Changing a nanobody against a Chryseobacterium lipocalin-like protein

The target is the lipocalin-like domain-containing protein from Chryseobacterium: MKKLFLSLAVFSAIVSCSDDDAAPEPTIIGTWKIGKSITYQTSTNKTITQEPNGCSVLNTMDFGEVDARLVGYAAKDDKCVEDFAVTTKYTYNPQTKKMILKDNVNISSTVIQLTKTNMIIEERMNIDMDGIDDIVTTYLTRVK

Starting nanobody binder, numbered sequentially like the target: EVQLVESGGGLVQAGGSLRLSCVASGISSYRLFMAWYRQPPGNERDWVATIYGGGTYYADSVKGRFTVSRDNAKNTLYLQMNSLEPEDTATYYCWDRDTDIWGQGTLVTVSS

Computed backbone of the complex, before any changes:
């Protein structure tokens, strides 16, 4: 009787673990609000944090199946209006987490965090033109 | 044909201001990654400022005095230069990273 209860408890734990692995993985597909960015300047060990402010708090990145669309907002006559939109083809490998913008192959991008509501993208680029790539980290939150 | 054309250079007294413009033609889209460089007489070309998306970045020698911005409707990059010093004397170039195209330059001379 006691050994049978122990076997049932172990069986229930095993079944629960197996059932939980069916949950779908988060996807980058969707619309993401662009939050802060942190730039690490490798040659000088300096860090710059830039927060969206004013109308730029409305900026979004929209990942479709093959297109990434960046929309930026600026103030005009005391209203926030669309200032620019850039659409580019992209690829994303979920195993390596590598993202490539096909219209700018010189940016090395990695999705270092992806949840249902949060994404962190790390980009390596020579932002201060010293010949050594800097690290730009961008924090995004899902809108839809 | 892709071209970048700088303008707005000239002679200015120390402590003065100038605004440089860089008009991009032959490209109809927003330029995501652009930069300003300068070449002082007899010296190598030095980085001044970068604009990448919504971010701006400056060399230490110009930080707080220079501001990079753009007007997407005019496809134009700007460099606002305030509190100019004689050491700012140089030919100023704009550069588009994606095309690797440079402008021909505009000369800024700052006299004491």
């Amino acid at each position: 009787m006691k050994k049978l209860f122990l076997s049932l408890a172990v069986f229930s734990a095993i079944v629960s673990c197996s059932d939980d692995d069916a949950a779908p993985e988060p996807t980058i597909i969707g619309t993401w609000k662009i939050g802060k960015s942190i730039t690490y300047q490798t040659s000088t060990n300096k860090t710059i944090t830039q927060e969206p402010n004013g109308c730029s708090v409305l900026n979004t990145m929209d990942f479709g199946e093959v297109d990434a669309r960046l929309v930026g907002y600026a103030a005009k006559d005391d209203k926030c209006v669309e200032d620019f939109a850039v659409t580019t083809k992209y690829t994303y490998n979920p195993q390596t987490k590598k993202m490539i913008l096909k219209d700018n192959v010189n940016i090395s991008s990695t999705v270092i965090q992806l949840t249902k509501t949060n994404m962190i993208i790390e980009e390596r680029m020579n932002i201060d033109m010293d010949g050594i790539d800097d690290i730009v980290t961008t924090y995004l939150t899902r809108v839809k | 044909e892709v071209q970048l054309v700088e303008s707005g250079g000239g002679l200015v007294q120390a402590g003065g201001s100038l605004r440089l413009s860089c008009v991009a033609s032959g490209i109809s889209s927003y330029r995501l990654f652009m930069a300003w460089y300068r070449q002082p007489p007899g010296n190598e070309r030095d980085w001044v400022a970068t604009i990448y998306g919504g971010g701006t970045y400056y060399a230490d020698s110009v930080k707080g005095r220079f501001t990079v911005s753009r007007d997407n409707a005019k496809n134009t990059l700007y460099l606002q230069m305030n509190s100019l010093e004689p050491e700012d004397t140089a030919t100023y170039y704009c550069w588009d990273r994606d095309t690797d195209i440079w402008g021909q330059g505009t000369l800024v001379t700052v006299s004491s």

All structures and binding effects here are computed predictions, not measurements.

1. The binder's Tyr57, in CDR2, hydrogen-bonds to target Thr39 and rests against both Thr39 and Ile127. Statement: Y57T would impair recognition of the target. True?

Prediction: True, recognition would be severely impaired. The variant cannot be placed on the target with confidence. Threonine keeps a hydroxyl but is probably too short to span the two target residues. The starting design remains the base.

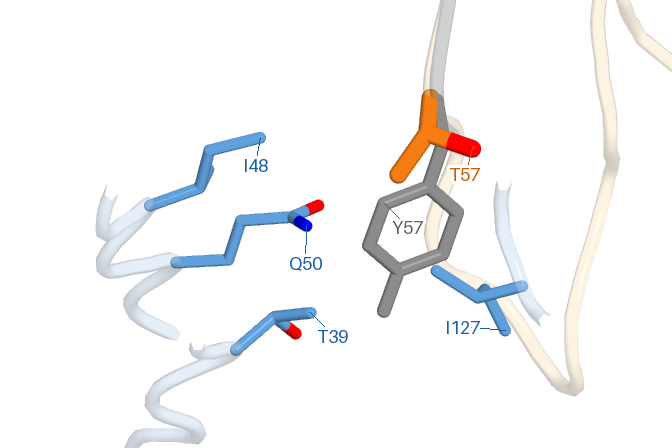
Y57T overlaid on the earlier pose near target Thr39 and Ile127, with the old side chain gray, the new one orange and target residues blue. Throughout, dashed lines are the polar contacts of just the one model drawn; the text counts only contacts that most of the models share.

2. The binder's neighboring Thr56 only grazes target Gln50. What is the expected binding outcome of T56N?

Prediction: No meaningful shift. Asn56 hydrogen-bonds to target Gln50 through its backbone, which suggests that the choice between these two small polar side chains matters little. The change is not kept.

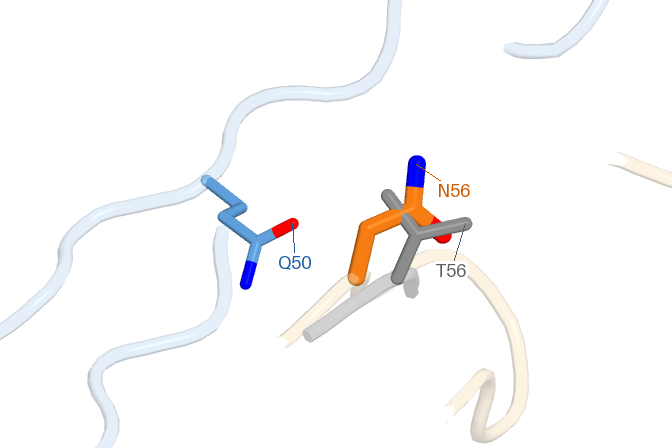
T56N beside target Gln50.

3. Also in CDR2, the binder's Tyr52 lies against target Ile107, Met125 and Ile127 and hydrogen-bonds to Glu123. Is predicted binding gained or reduced with Y52V?

Prediction: Reduced, and greatly. No reliable arrangement of the complex emerges. Valine is hydrophobic, but it likely covers too little of this patch, and it has no hydroxyl to offer target Glu123.

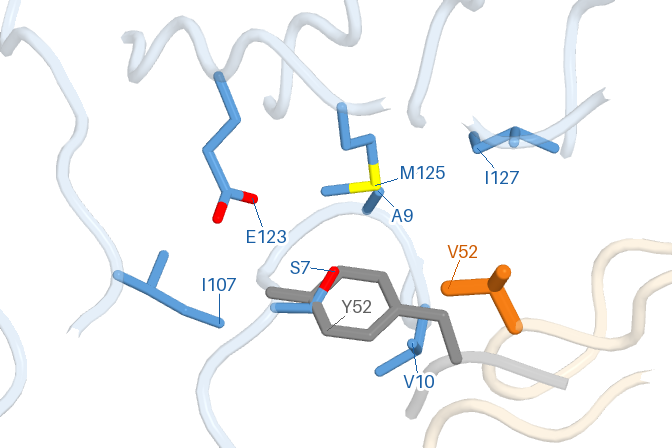
Y52V with target Ile107, Glu123, Met125 and Ile127.

4. In CDR3, the binder's Arg97 hydrogen-bonds to the backbone of target Asn106. Will the target be bound less tightly in the model after R97A?

Prediction: Yes, far less tightly. The variant's position on the target is uncertain. Alanine has neither arginine's reach nor its side-chain donors, so the change may remove an anchor for CDR3.

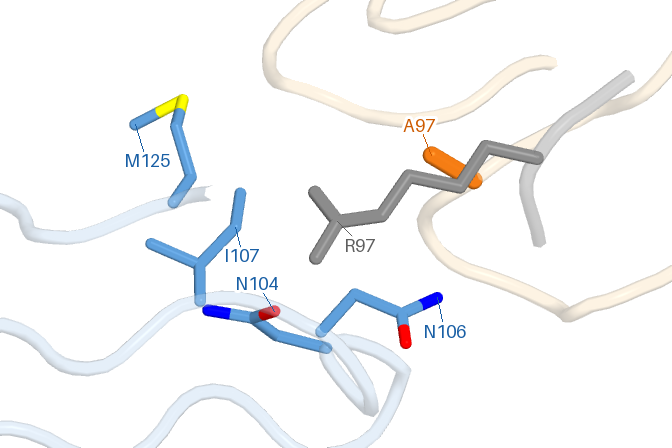
R97A near target Asn104, Asn106 and Ile107.

5. The binder's Gly54, in CDR2, makes only glancing contact with target Gln50. Statement: G54L would impair recognition of the target. True?

Prediction: Not true; recognition stays about steady. Leu54 settles against target Asn59 and Phe84. There seems to be room for a side chain, but this added hydrophobic contact brings no clear benefit, and the change is not kept.

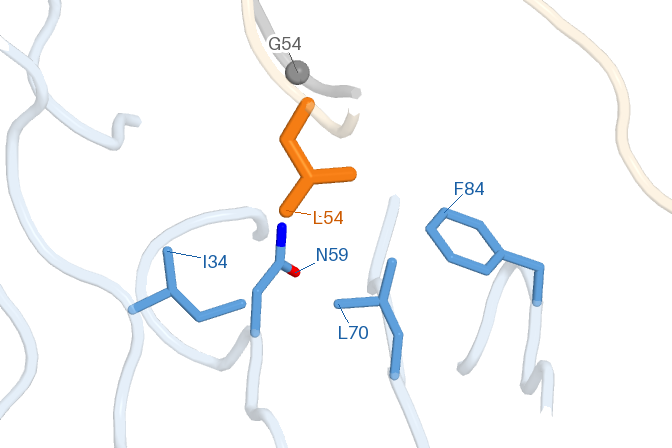
G54L near target Asn59, Leu70 and Phe84.

6. The binder's Tyr57 bridges target Thr39 and Ile127, with a hydrogen bond to the former. What is the expected binding outcome of Y57Q?

Prediction: A large reduction. The modelled complex is unreliable. Glutamine is longer than threonine and can also form hydrogen bonds, so the two results together suggest that the broad, rigid ring matters here.

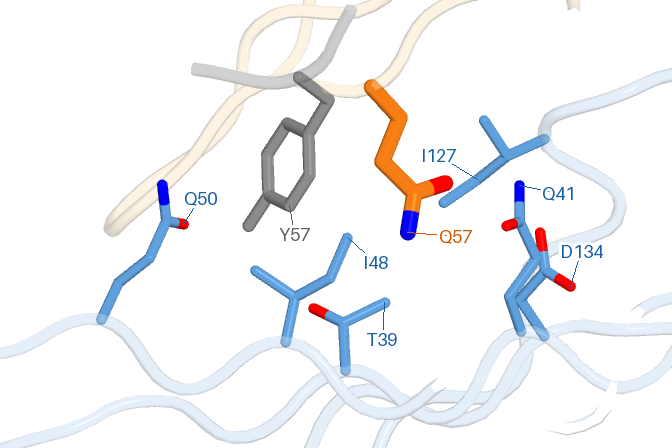
Y57Q with target Thr39, Ile48, Gln50 and Ile127.

7. The side chain of the binder's Arg97 reaches the backbone of target Asn106. Is predicted binding gained or reduced with R97P?

Prediction: Sharply reduced. No convincing binding position is found. Proline cannot donate a hydrogen bond from either side chain or backbone, and its ring may also distort CDR3.

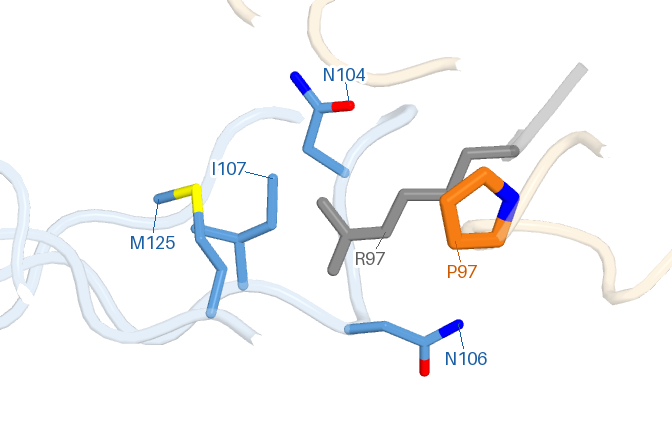
R97P near target Asn104, Asn106 and Ile107.

8. The binder's Leu32, in CDR1, has no persistent contact with the target. Will the target be bound less tightly in the model after L32T?

Prediction: Yes, less tightly. Thr32 makes no lasting contact either, so the contacts do not explain the loss. Leucine may help shape the loop that carries the binder's Tyr30 and Phe33.

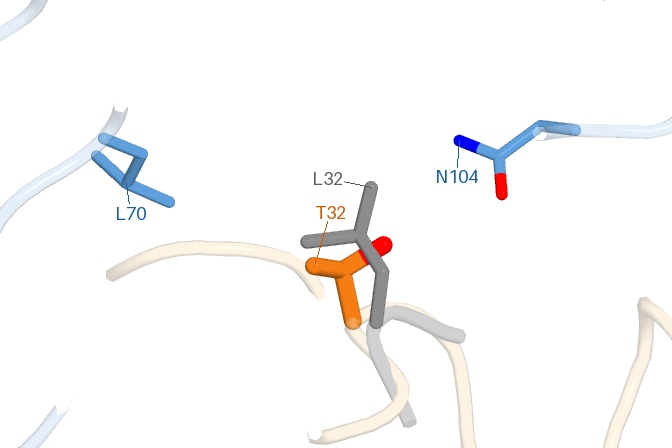
L32T with target Leu70 and Asn104.

9. The binder's Arg97 ties CDR3 to the backbone of target Asn106. Statement: R97G would impair recognition of the target. True?

Prediction: True, recognition would be impaired, though less than with alanine or proline. The binder shifts: Gly97 hydrogen-bonds to target Asn106 through its own backbone, and binder Asp98 forms a backbone-to-backbone bond with target Val105. Meanwhile, binder Tyr30 leaves target Phe84 and binder Phe33 leaves target Met129. Glycine's flexibility may permit a substitute grip, at a cost in CDR1 packing.

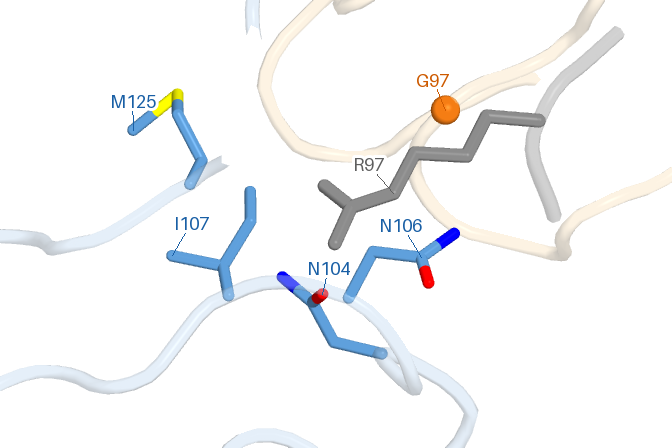
R97G with target Asn104, Asn106, Ile107 and Met125.

10. Next along CDR3, the binder's Asp98 sits against target Asn104. What is the expected binding outcome of D98I?

Prediction: A steep reduction. The variant has no dependable placement on the target. A branched hydrophobic side chain may suit this polar spot poorly or disturb the loop, though one contact hardly accounts for so large an effect.

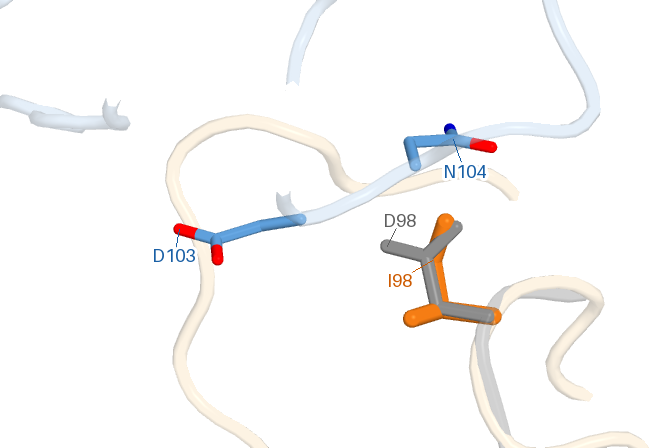
D98I overlaid on the earlier pose beside target Asp103 and Asn104.

11. The binder's Phe33, in CDR1, nestles against target Met125, Ile127 and Met129. Is predicted binding gained or reduced with F33Y?

Prediction: Reduced. The binder adopts a different orientation, in which Tyr33 has no stable contact with the target. The added hydroxyl probably fits badly among three nonpolar side chains, where it would take up space and lack a good hydrogen-bond partner.

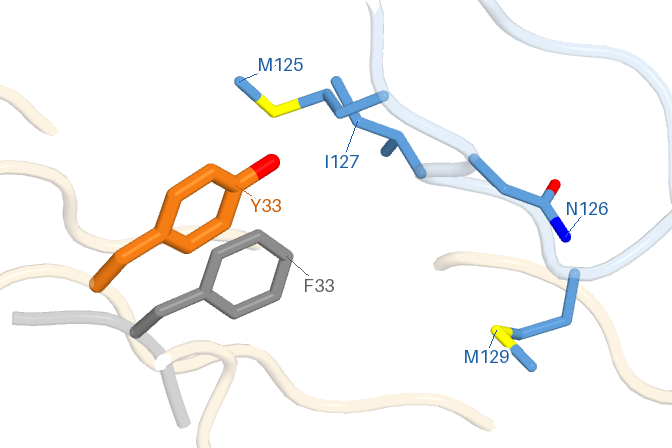
F33Y with target Met125, Ile127 and Met129.

12. The binder's Gly54 just brushes target Gln50. Will the target be bound less tightly in the model after G54E?

Prediction: No, more tightly. Glu54 makes light contact with target Ser56 and Asn59, too little to explain the gain fully. Since leucine made no difference, a polar side chain may be the better match for these polar neighbors. G54E is carried forward, and this variant becomes the best design so far.

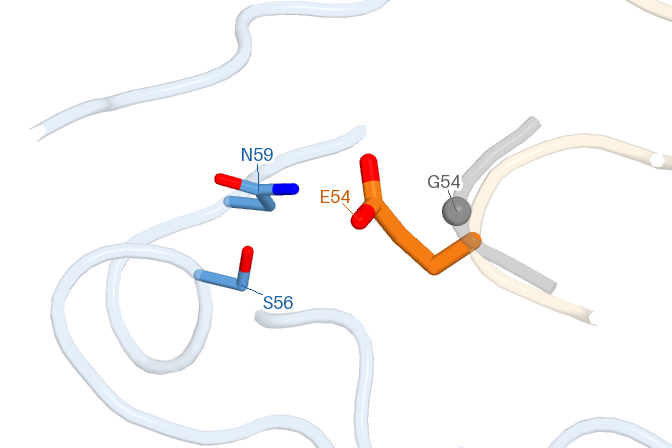
G54E beside target Ser56 and Asn59.

13. In the best design so far, the binder's Tyr52 hydrogen-bonds to target Glu123 and presses against Glu123, Met125 and Ile127. Statement: Y52N would impair recognition of the target. True?

Prediction: True, recognition would be badly impaired. The model offers no trustworthy complex. Asparagine supplies polarity without a ring, much as valine supplied hydrophobicity without reach. The site appears to need tyrosine's size, and perhaps its combination of both properties.

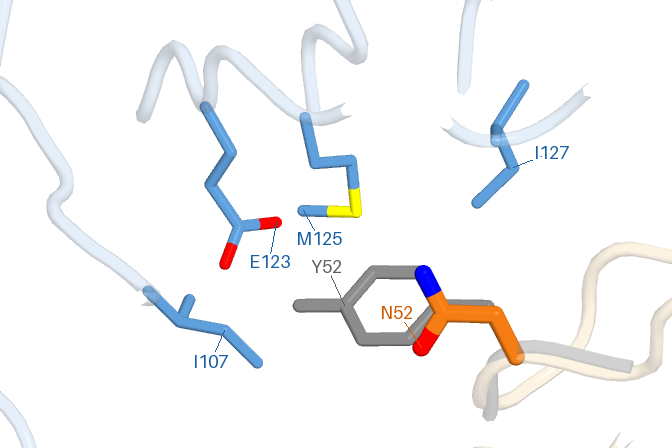
Y52N overlaid on the earlier pose with target Ile107, Glu123, Met125 and Ile127.

14. With Glu54 in place, the binder's Tyr57 hydrogen-bonds to target Thr39 and Gln50 and contacts Thr39, Ile48 and Ile127. What is the expected binding outcome of Y57T in this setting?

Prediction: A large reduction. Thr57 retains only the contact with target Ile127. Binder Tyr52 picks up target Val136, but binder Tyr30 loses target Val86, and binder Arg97 loses its bond to target Asn106. Binder Asp98 also comes near target Asp103, a like charge. Removing the ring seems to unsettle all three binding loops.

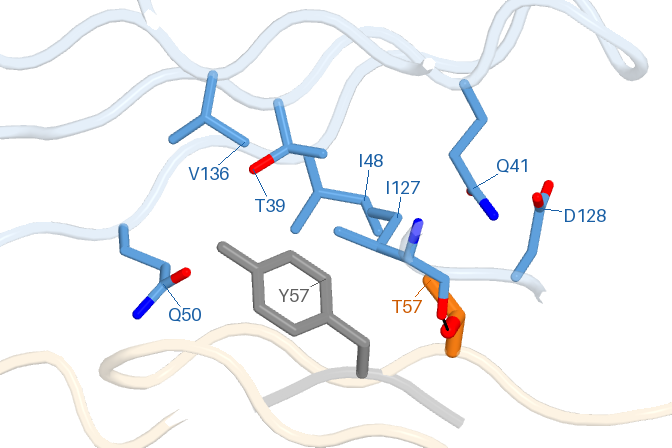
Y57T with target Thr39, Ile48, Gln50 and Ile127.

15. In CDR1, the binder's Tyr30 lies across target Leu70, Phe84 and Val86. Is predicted binding gained or reduced with Y30L?

Prediction: Reduced. Leu30 still touches target Leu70 and Val86 but not Phe84, and the binder's framework Asn72 loses its hydrogen bond to target Asp83. An aromatic ring probably covers this hydrophobic strand surface better and helps keep the nearby framework in place.

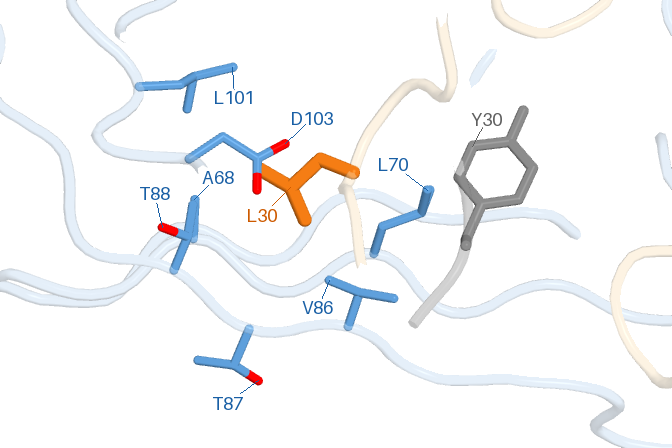
Y30L, with the earlier binder overlaid on the new pose, near target Leu70 and Val86.

16. The binder's Gly55, in CDR2, has only marginal contact with target Gln50. Will the target be bound less tightly in the model after G55N?

Prediction: No, more tightly. Asn55 hydrogen-bonds to target Ser37 and leans on Gln50, while binder Glu54 now sits more firmly against target Ser56. The small amide likely supplies a polar partner where glycine left a gap, and asparagine often tolerates the turn shapes that glycine adopts. G55N joins G54E in the best design so far.

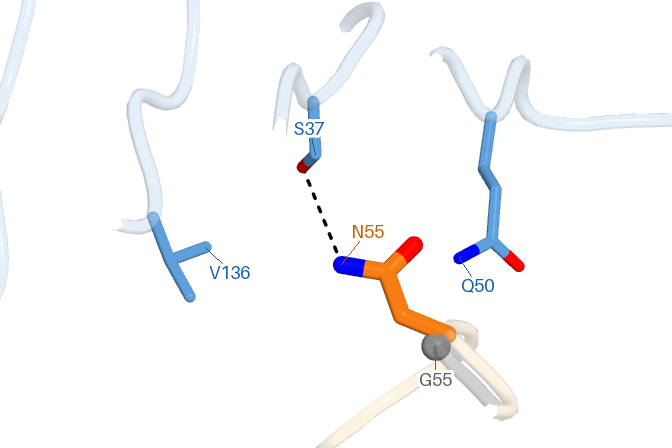
G55N with target Ser37, Gln50 and Val136.

17. In this updated design, the binder's Phe33 still meets target Met125, Ile127 and Met129. Statement: F33V would impair recognition of the target. True?

Prediction: True, recognition would be impaired. Val33 keeps no consistent contact with the target. It is nonpolar like phenylalanine, but apparently too short to reach the cluster.

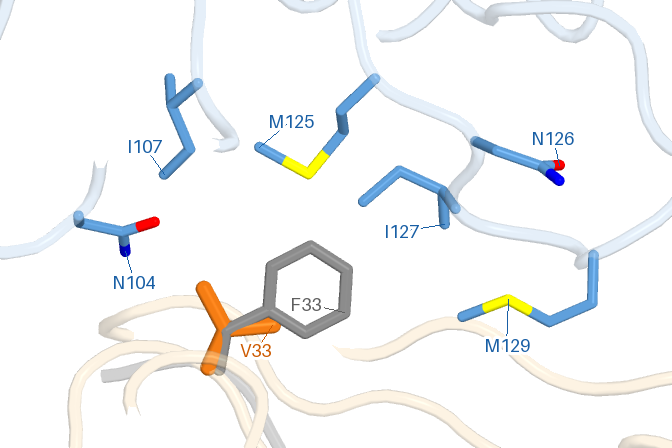
F33V with target Met125, Ile127 and Met129.

18. The ring of the binder's Phe33 is in contact with target Met125, Ile127 and Met129. What is the expected binding outcome of F33G?

Prediction: A large reduction. Gly33 has no sustained target contact. Binder Tyr52 also parts from target Ile127, and binder Arg97 loses both its hydrogen bond and its packing with target Asn106. Together with the tyrosine and valine results, this suggests that a large nonpolar ring both fills the site and supports the neighboring loops.

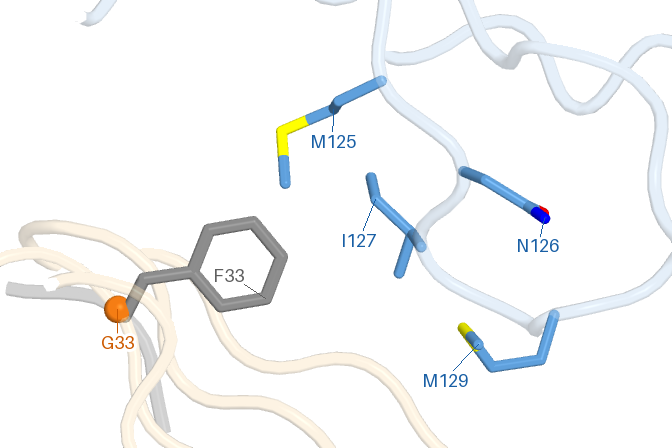
F33G with target Met125, Asn126, Ile127 and Met129.

The best design overall carries G54E+G55N. It is predicted to bind far better than the starting nanobody, and its interface is modelled with confidence.

Its sequence: EVQLVESGGGLVQAGGSLRLSCVASGISSYRLFMAWYRQPPGNERDWVATIYGENTYYADSVKGRFTVSRDNAKNTLYLQMNSLEPEDTATYYCWDRDTDIWGQGTLVTVSS

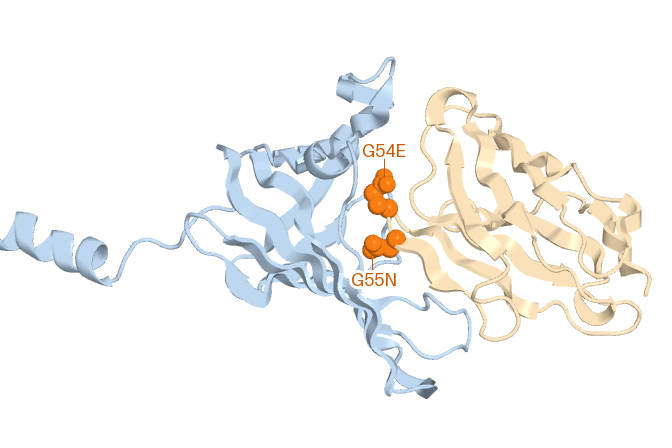
The whole final complex, with the target pale blue, the binder pale orange and the side chains that differ from the start as orange spheres.

The predictions favor a binder that covers the target's hydrophobic patch of Met125, Ile127 and Met129 with aromatic side chains. That means phenylalanine at binder position 33, tyrosine at 52 to reach target Glu123 as well, and tyrosine at 57 to bridge to target Thr39. The binder's Tyr37, Trp47, Thr50 and Trp95 also contact this region, though their importance is untested. On a second patch, binder Tyr30 is preferred to leucine against target Leu70, Phe84 and Val86.

Around these patches, the predictions favor polar contacts. Binder Arg97 holds the backbone of target Asn106, and in the final complex binder Glu54 and Asn55 hydrogen-bond to target Ser56 and Ser37, respectively. Both gains come from replacing CDR2 glycines that had little contact, while binder position 56 accepts either threonine or asparagine.

The predictions argue against shrinking the binder's aromatic residues at 30, 33, 52 and 57, adding a hydroxyl to Phe33, or replacing Arg97 with alanine, proline or glycine. They also favor leaving the binder's Leu32 and Asp98 alone, since L32T and D98I both lower computed binding even though these positions touch little or none of the target.